The target is a DUF306 domain-containing protein from Alphaproteobacteria.

Target sequence: MPVSHFTKMISWPARLVPVLLVALTACAGDETLSAYGAAGKTWRLSQIDGAPFSAAATLEFPAPGKIAGQAPCNAYRAESTAPYPWFDTTGLSSTRKVCPELLEETRFLEALQTMGEAEVTGDVLILRNGSGREMLFRADG

Starting nanobody, numbered sequentially along the chain: QVQLVESGGGLVQAGGSLRLSCAASGSNFSENAMGWYRQAPGKQRELVAAIYDGESPYYADSVKGRFTLSRDNAKNTVYLQMNSLKPEDTAVYYCNVVLFRDYWGQGTQVTVSS

Predicted structure:
Amino acid sequence: MPVSHFTKMISWPARLVPVLLVALTACAGDETLSAYGAAGKTWRLSQIDGAPFSAAATLEFPAPGKIAGQAPCNAYRAESTAPYPWFDTTGLSSTRKVCPELLEETRFLEALQTMGEAEVTGDVLILRNGSGREMLFRADG
Amino acid sequence: QVQLVESGGGLVQAGGSLRLSCAASGSNFSENAMGWYRQAPGKQRELVAAIYDGESPYYADSVKGRFTLSRDNAKNTVYLQMNSLKPEDTAVYYCNVVLFRDYWGQGTQVTVSS
């Protein structure tokens, strides 16, 4: 059994195969909102539940399965791996700074974490959930 | 349900001092911001001072240097020492915990006479 012969030849192609598989999975496997028009833009929150949002809040899609942004007081980031048109937020973390808009920040981050669906059309992004909540974002122009 | 009980308000002459306290019950608050808001007649409620445990306190510019926020986690209590009081500080003062943003105490009236 020439195990050493196969091991040497297979190990070189095996390194290329894992790299190729990871690259194909990363490129072909992005089914999240970032692949459907959300990436490359800064989304500014305009409304929650039809009412104008009175503080500054942003949402970005920096990589497949990732979201991040600036809440009114703090930077935040989270995982968001649901395939479009679904949306989820898990593992949200943020800095711990207090500012005058602290209550608005809490309202923004709470709403964001309840969202389960997304719709992107041009420079408008809408998040919705099954309890009738809605967040409307516009691309930062 | 969380209860917040404010105390320590009253009538004081300009330049005087008051100490407000807020006792919170019904949950452990050690990981949450606690603080004080105030609402003067005809004005919106504004943040006065708040602190996350283990962090430096935040103070509104209008009260910096005059007000000191402190926190006793063993008693779930936050204190606001208000020195050099001005008539503009007249308001109802409310305690709040960020985790329970929709829960407010009854408020305590602070009135500063000139």
């Amino acid at each position: 059994m020439p195990v050493s012969h196969f091991t040497k030849m297979i190990s070189w192609p095996a390194r290329l195969v894992p790299v190729l598989l990871v690259a194909l999975t990363a490129c072909a496997g992005d089914e999240t909102l970032s692949a459907y028009g959300a990436a490359g833009k800064t989304w500014r929150l305009s409304q929650i539940d039809g009412a104008p949002f009175s503080a500054a809040a942003t949402l970005e899609f920096p990589a497949p399965g990732k979201i991040a942004g600036q809440a009114p007081c703090n930077a935040y980031r989270a995982e968001s791996t649901a395939p479009y048109p679904w949306f989820d937020t898990t593992g949200l973390s943020s800095t711990r700074k207090v500012c005058p808009e602290l209550l608005e920040e809490t309202r923004f981050l709470e709403a964001l974490q309840t969202m389960g669906e997304a719709e992107v059309t041009g420079d408008v992004l809408i998040l919705r959930n099954g309890s009738g909540r809605e967040m409307l974002f516009r691309a930062d122009g | 349900q969380v209860q917040l009980v404010e105390s320590g308000g009253g009538l004081v002459q300009a330049g005087g001092s008051l100490r407000l306290s807020c006792a919170a019950s019904g949950s452990n608050f050690s990981e949450n911001a606690m603080g004080w808001y105030r609402q003067a007649p005809g004005k919106q409620r504004e943040l006065v001072a708040a602190i996350y445990d283990g962090e430096s306190p935040y103070y509104a510019d209008s009260v910096k240097g005059r007000f000191t926020l402190s926190r006793d986690n063993a008693k779930n209590t936050v204190y606001l020492q208000m020195n050099s009081l001005k008539p503009e500080d007249t308001a109802v003062y409310y305690c709040n915990v960020v985790l329970f943003r929709d829960y407010w105490g009854q408020g305590t009236q602070v009135t500063v006479s000139s």

Every structure and outcome here is a prediction, and none rests on measurement.

## Trial 1: position 58

Methionine in place of the binder's Tyr58, in CDR2, is predicted to destabilize the complex severely. The tyrosine lies against Val98 and Pro100 in a target loop, whereas the variant cannot be placed with confidence. A flexible side chain probably substitutes poorly for a flat ring against proline.

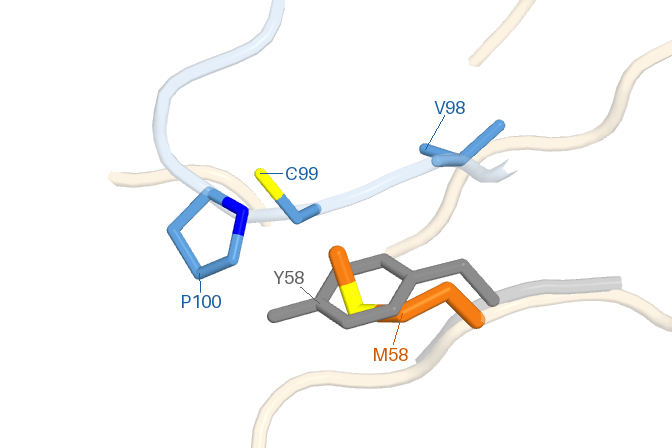
Methionine in place of Tyr58 near target Val98, Cys99 and Pro100, with the old side chain gray, the new orange and the target blue. Dashes in these pictures mark polar contacts in a single prediction; a bond that most other predictions lack is treated as absent in the text.

## Trial 2: positions 50 and 101

With serine in place of Ala50 and lysine in place of Arg101, the modelled interface deteriorates sharply. In the starting design, Ala50 of CDR2 touches target Val98, while Arg101 of CDR3 rests on target Thr106 and forms a salt bridge with Glu110. The variant has no reliable pose. A hydroxyl may be unwelcome beside valine, or lysine may pair less well with the glutamate, but the two effects cannot be separated.

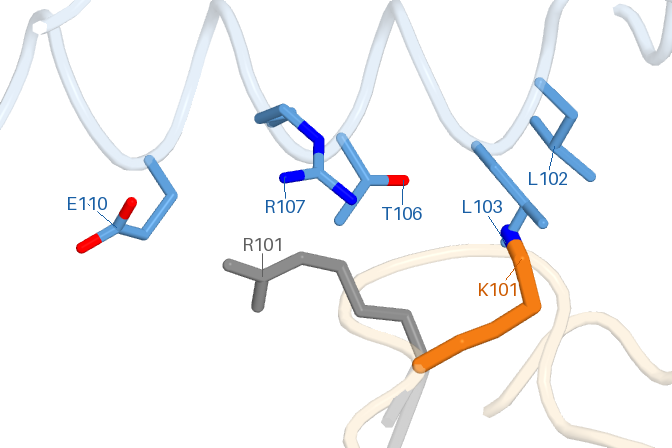
Lysine in place of Arg101, overlaid on the earlier pose near target Thr106 and Glu110.

## Trial 3: position 31

Tryptophan in place of Glu31, in CDR1, underperforms badly in silico. The glutamate only grazes target Arg96, and the variant's binding mode is uncertain. So slight a contact hardly explains the loss, though removing an acid near the arginine or adding bulk could matter.

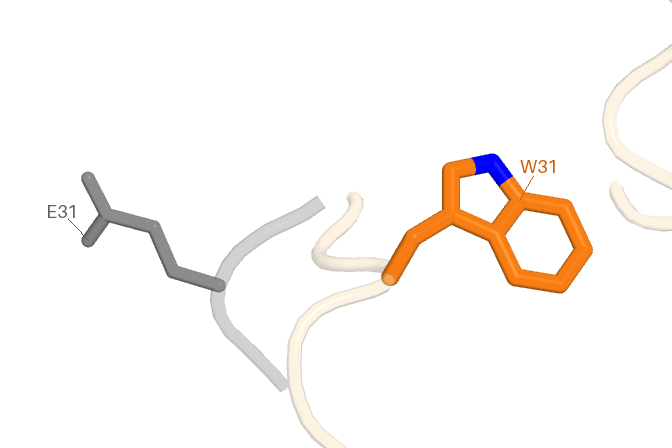
Tryptophan in place of Glu31, overlaid on the earlier pose, with no target residue close enough to draw.

## Trial 4: position 99

Arginine in place of Leu99, in CDR3, is predicted to boost binding. The leucine has no lasting contact, whereas the arginine's backbone hydrogen-bonds to target Thr106, and the neighbouring binder Phe100 now packs against target Leu92. The new positive charge sits close to target Arg96, so the gain may come from a better-seated CDR3 outweighing some repulsion. This variant becomes the running best.

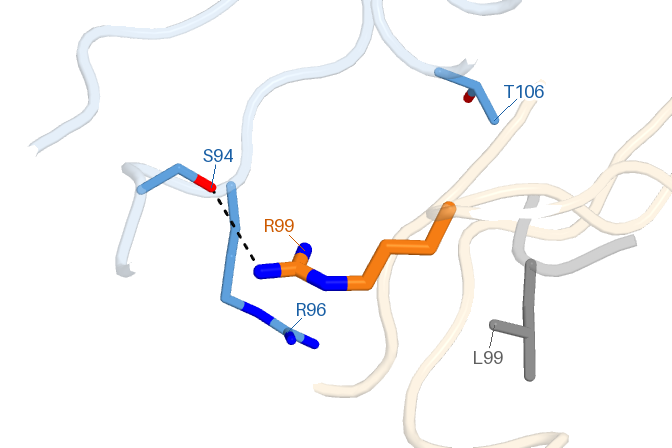
Arginine in place of Leu99 near target Ser94, Arg96 and Thr106, with the old binder overlaid on the new pose.

## Trial 5: positions 52 and 58

Tryptophan in place of Tyr52, together with threonine in place of Tyr58, makes the modelled interaction much weaker. In the running best, these CDR2 tyrosines cover target Arg96, Lys97, Val98 and Pro100. The tryptophan keeps only Arg96 and the threonine only Val98. Reduced coverage of this loop is the likely cost, and either change could contribute.

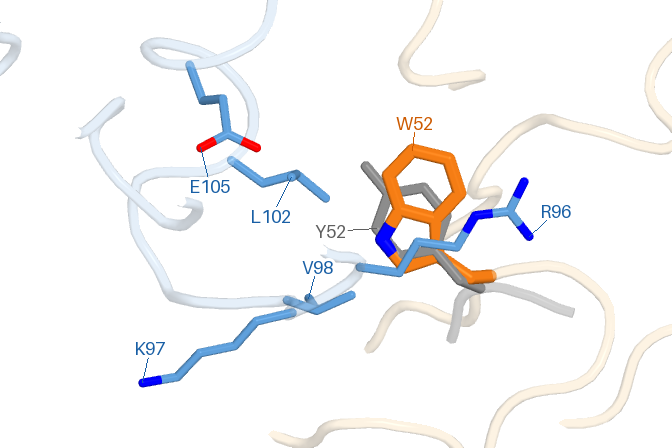
Tryptophan in place of Tyr52 near target Arg96, Lys97 and Val98.

## Trial 6: positions 32 and 102

The modelled interface improves with aspartate in place of Asn32 and serine in place of Asp102. Position 32, in CDR1, makes no stable contact in either form. Position 102, in CDR3, brushes target Leu103 before and both Leu103 and Thr106 after. Meanwhile, binder Arg99 comes to rest against target Arg96, and binder Phe100 against Ser93. The benefit may therefore be indirect, through how CDR3 settles, and neither change can take sole credit. Both are carried forward.

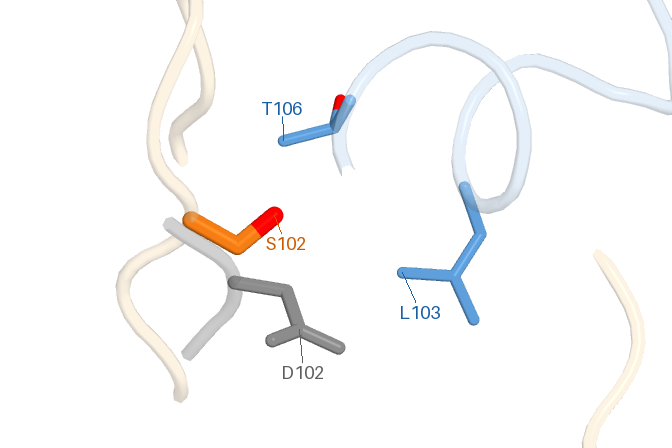
Serine in place of Asp102 beside target Leu103 and Thr106.

## Trial 7: position 31

Aspartate in place of Glu31 leaves predicted binding essentially unchanged. Both acids only skim target Arg96, and a new hydrogen bond from binder Arg99 to target Ser94 brings no clear advantage. Keeping the charge in a shorter side chain seems tolerable, and the running best retains glutamate.

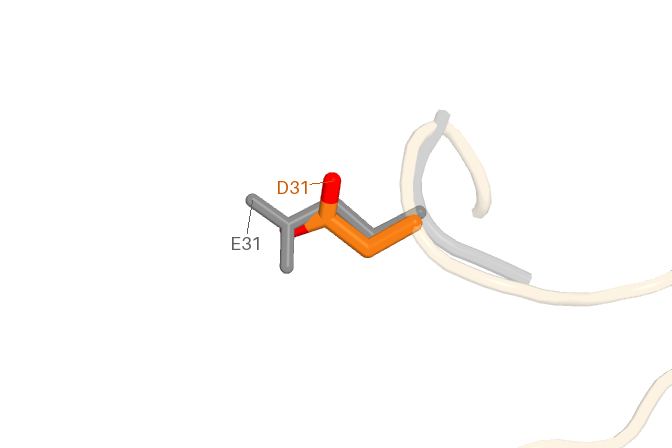
Aspartate in place of Glu31, with no target residue near enough to show.

## Trial 8: position 55

With tyrosine in place of Glu55, in CDR2, the design performs about equally well in silico. The ring packs against target Arg96, which the glutamate scarcely reaches, but binder Asp53 loses its backbone hydrogen bond to that arginine. The differences may cancel or may both be minor, and the change is not kept.

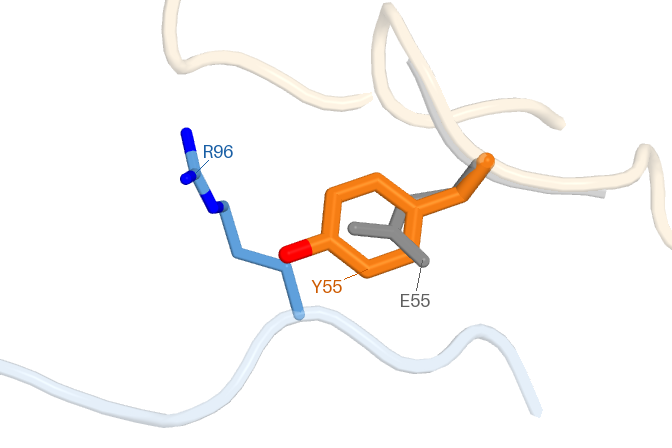
Tyrosine in place of Glu55 beside target Arg96.

## Trial 9: positions 98 and 100

Leucine in place of both Val98 and Phe100, in the binder's CDR3, is predicted to diminish binding greatly. Position 98 still meets target Leu102 and Thr106. At position 100, however, the ring's packing against target Leu92, Ser93, Ser94 and Leu109 gives way to glancing contacts. Binder Arg99 also stops packing against target Arg96, and a new backbone hydrogen bond from binder Ser102 to target Glu110 does not compensate. The contacts point toward the missing ring, although this pair alone cannot establish that.

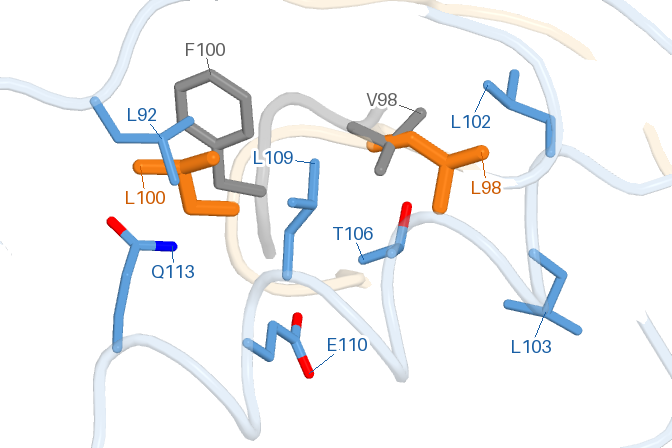
Leucine in place of Val98 and Phe100, near target Leu92, Leu102, Thr106 and Leu109.

## Trial 10: position 53

Glutamine in place of Asp53, in CDR2, has no appreciable effect on the modelled interaction. The aspartate's backbone hydrogen-bonds to target Arg96, while the glutamine makes no persistent contact. That bond appears dispensable, and the running best stands.

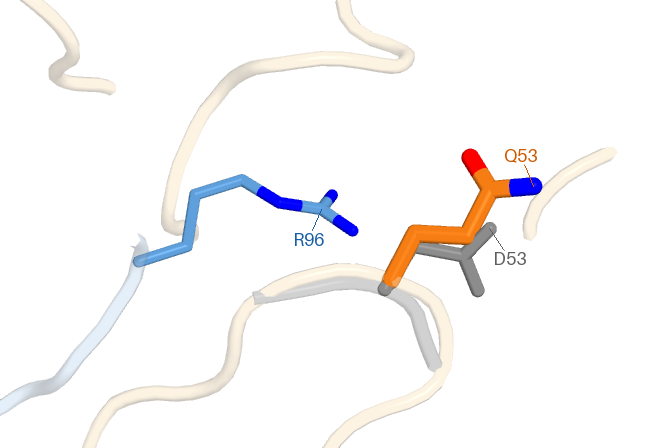
Glutamine in place of Asp53 near target Arg96.

## Trial 11: position 53

Predicted binding holds level with serine in place of Asp53. The backbone hydrogen bond to target Arg96 survives. Taken with the glutamine result, this suggests that negative charge here matters little. Aspartate stays.

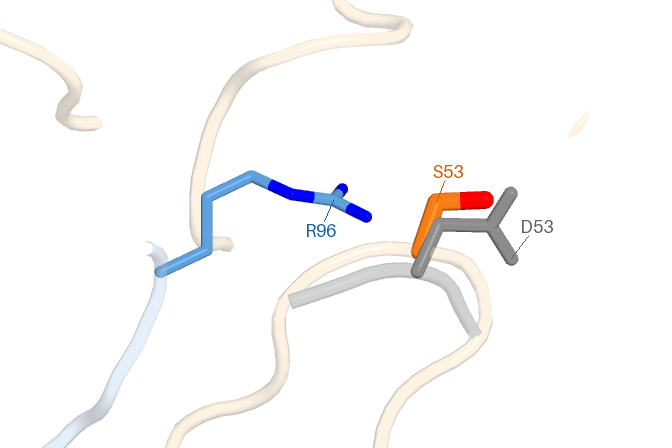
Serine in place of Asp53 near target Arg96.

## Trial 12: positions 99 and 100

Lysine in place of Arg99, with tyrosine in place of Phe100, underperforms the running best in silico. The lysine hydrogen-bonds to target Ser94 and remains near the like charge of Arg96, but without the arginine's packing there. The tyrosine hydrogen-bonds to the backbone of target Leu92 and Ser94, and packs against Leu92, Leu109 and Gln113, but no longer against the two serines. The added hydrogen bonds apparently fail to repay the lost packing, with either change possibly responsible.

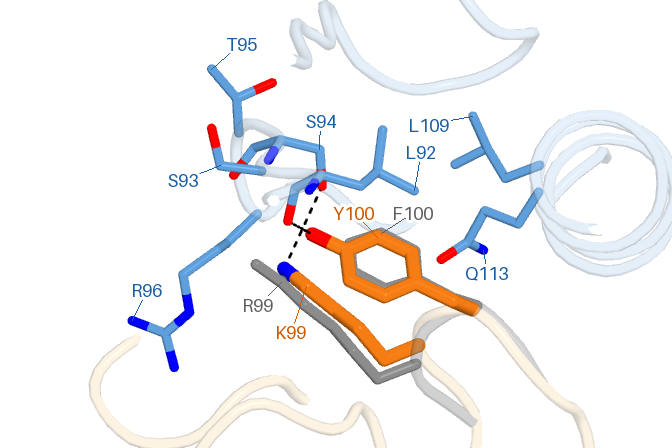
Lysine in place of Arg99 and tyrosine in place of Phe100, near target Leu92, Ser94, Arg96 and Leu109.

## Trial 13: position 58

The modelled interaction gets weaker with isoleucine in place of Tyr58. Isoleucine keeps target Val98 and Pro100 and adds Cys99, and binder Phe100 gains a backbone hydrogen bond to target Gln113. These contacts do not explain the decline. Since methionine also fares poorly, the site probably prefers tyrosine's ring to a merely hydrophobic side chain.

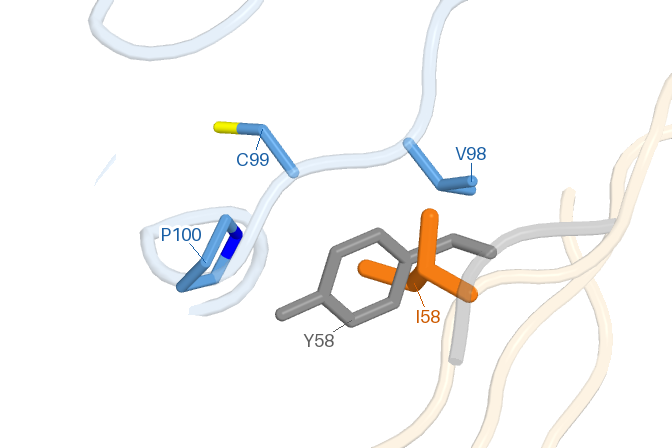
Isoleucine in place of Tyr58 against target Val98, Cys99 and Pro100.

## Trial 14: position 52

Tryptophan in place of Tyr52, this time alone, is predicted to destabilize the complex. It still lies against target Arg96 and Lys97 and adds a hydrogen bond to the Lys97 backbone, but it loses target Val98. Binder Arg99 also loses its packing against Arg96. Both tryptophan variants give up this position's contact with Val98, suggesting that the larger ring fits the loop less well.

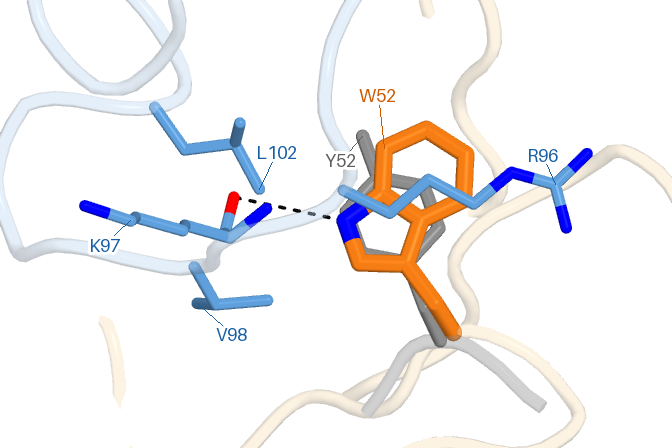
Tryptophan in place of Tyr52 beside target Arg96, Lys97 and Val98.

## Trial 15: position 98

Leucine in place of the binder's Val98, on its own, is predicted to stabilize the complex. It retains Leu102 and Thr106 on the target helix and also reaches Leu103. Hydrogen bonds appear from binder Tyr37 to the target Leu103 backbone, from Arg99 to target Ser94, and from the binder Phe100 backbone to target Gln113. The longer side chain probably fills this hydrophobic patch better. The result also implicates the replacement of Phe100 in the loss in trial 9. This variant becomes the running best.

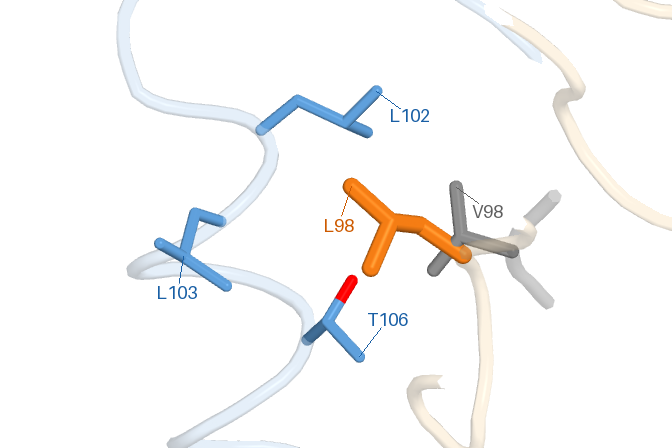
Leucine in place of Val98 against target Leu102, Leu103 and Thr106.

## Trial 16: position 56

Threonine in place of Ser56, in CDR2, neither boosts nor diminishes predicted binding. Neither residue holds a contact with the target, so the extra methyl group presumably has nothing to engage. Serine is retained.

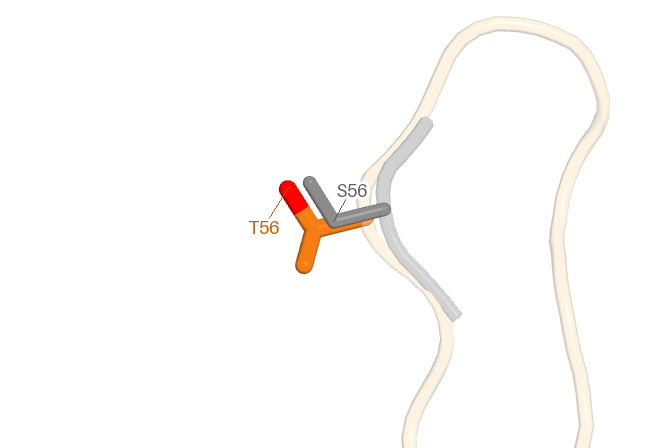
Threonine in place of Ser56, with no target residue within drawing range.

## What the predictions favor

The best design overall comes from trial 15 and carries Asp32, Leu98, Arg99 and Ser102. It far outperforms the starting nanobody in silico, and its interface is modelled with confidence.

Final sequence: QVQLVESGGGLVQAGGSLRLSCAASGSNFSEDAMGWYRQAPGKQRELVAAIYDGESPYYADSVKGRFTLSRDNAKNTVYLQMNSLKPEDTAVYYCNVLRFRSYWGQGTQVTVSS

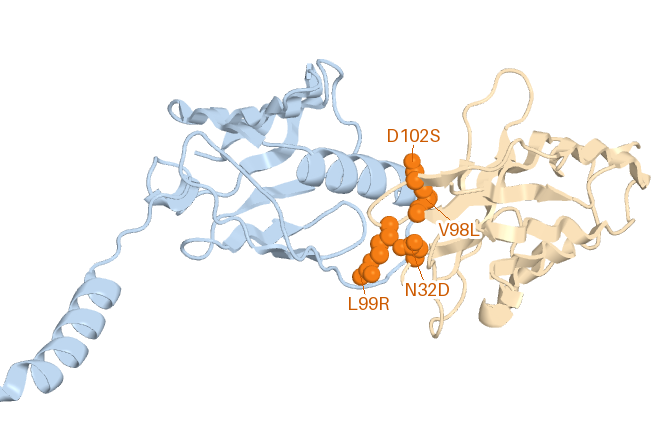
The final complex, with the target pale blue, the binder pale orange and the changed side chains as orange spheres.

The predictions favor a binder that covers both the target loop from Leu92 to Pro100 and the helix that follows. On the loop, they favor tyrosines at binder positions 52 and 58, flanked by Ala50 and Leu47 against target Val98 and Pro100. An acid suits position 31, where glutamate ends up in a salt bridge with target Arg96.

On the helix, the preference is for leucine at binder position 98, with framework Tyr37 and Trp104 also covering target Leu103. Arg99 reaches target Ser94 and packs against Arg96 despite their like charges, while Phe100 spans target Leu92 and Leu109. Asp32 and Ser102 are supported only as a pair, and positions 53, 55 and 56 tolerate the changes tried.

The models argue against tryptophan at 31 or 52 and non-aromatic residues at 58. They also disfavor replacing Phe100, or combining Ser50 with Lys101, though that evidence comes from paired changes. Extra hydrogen bonds are not predicted to make up for lost aromatic packing.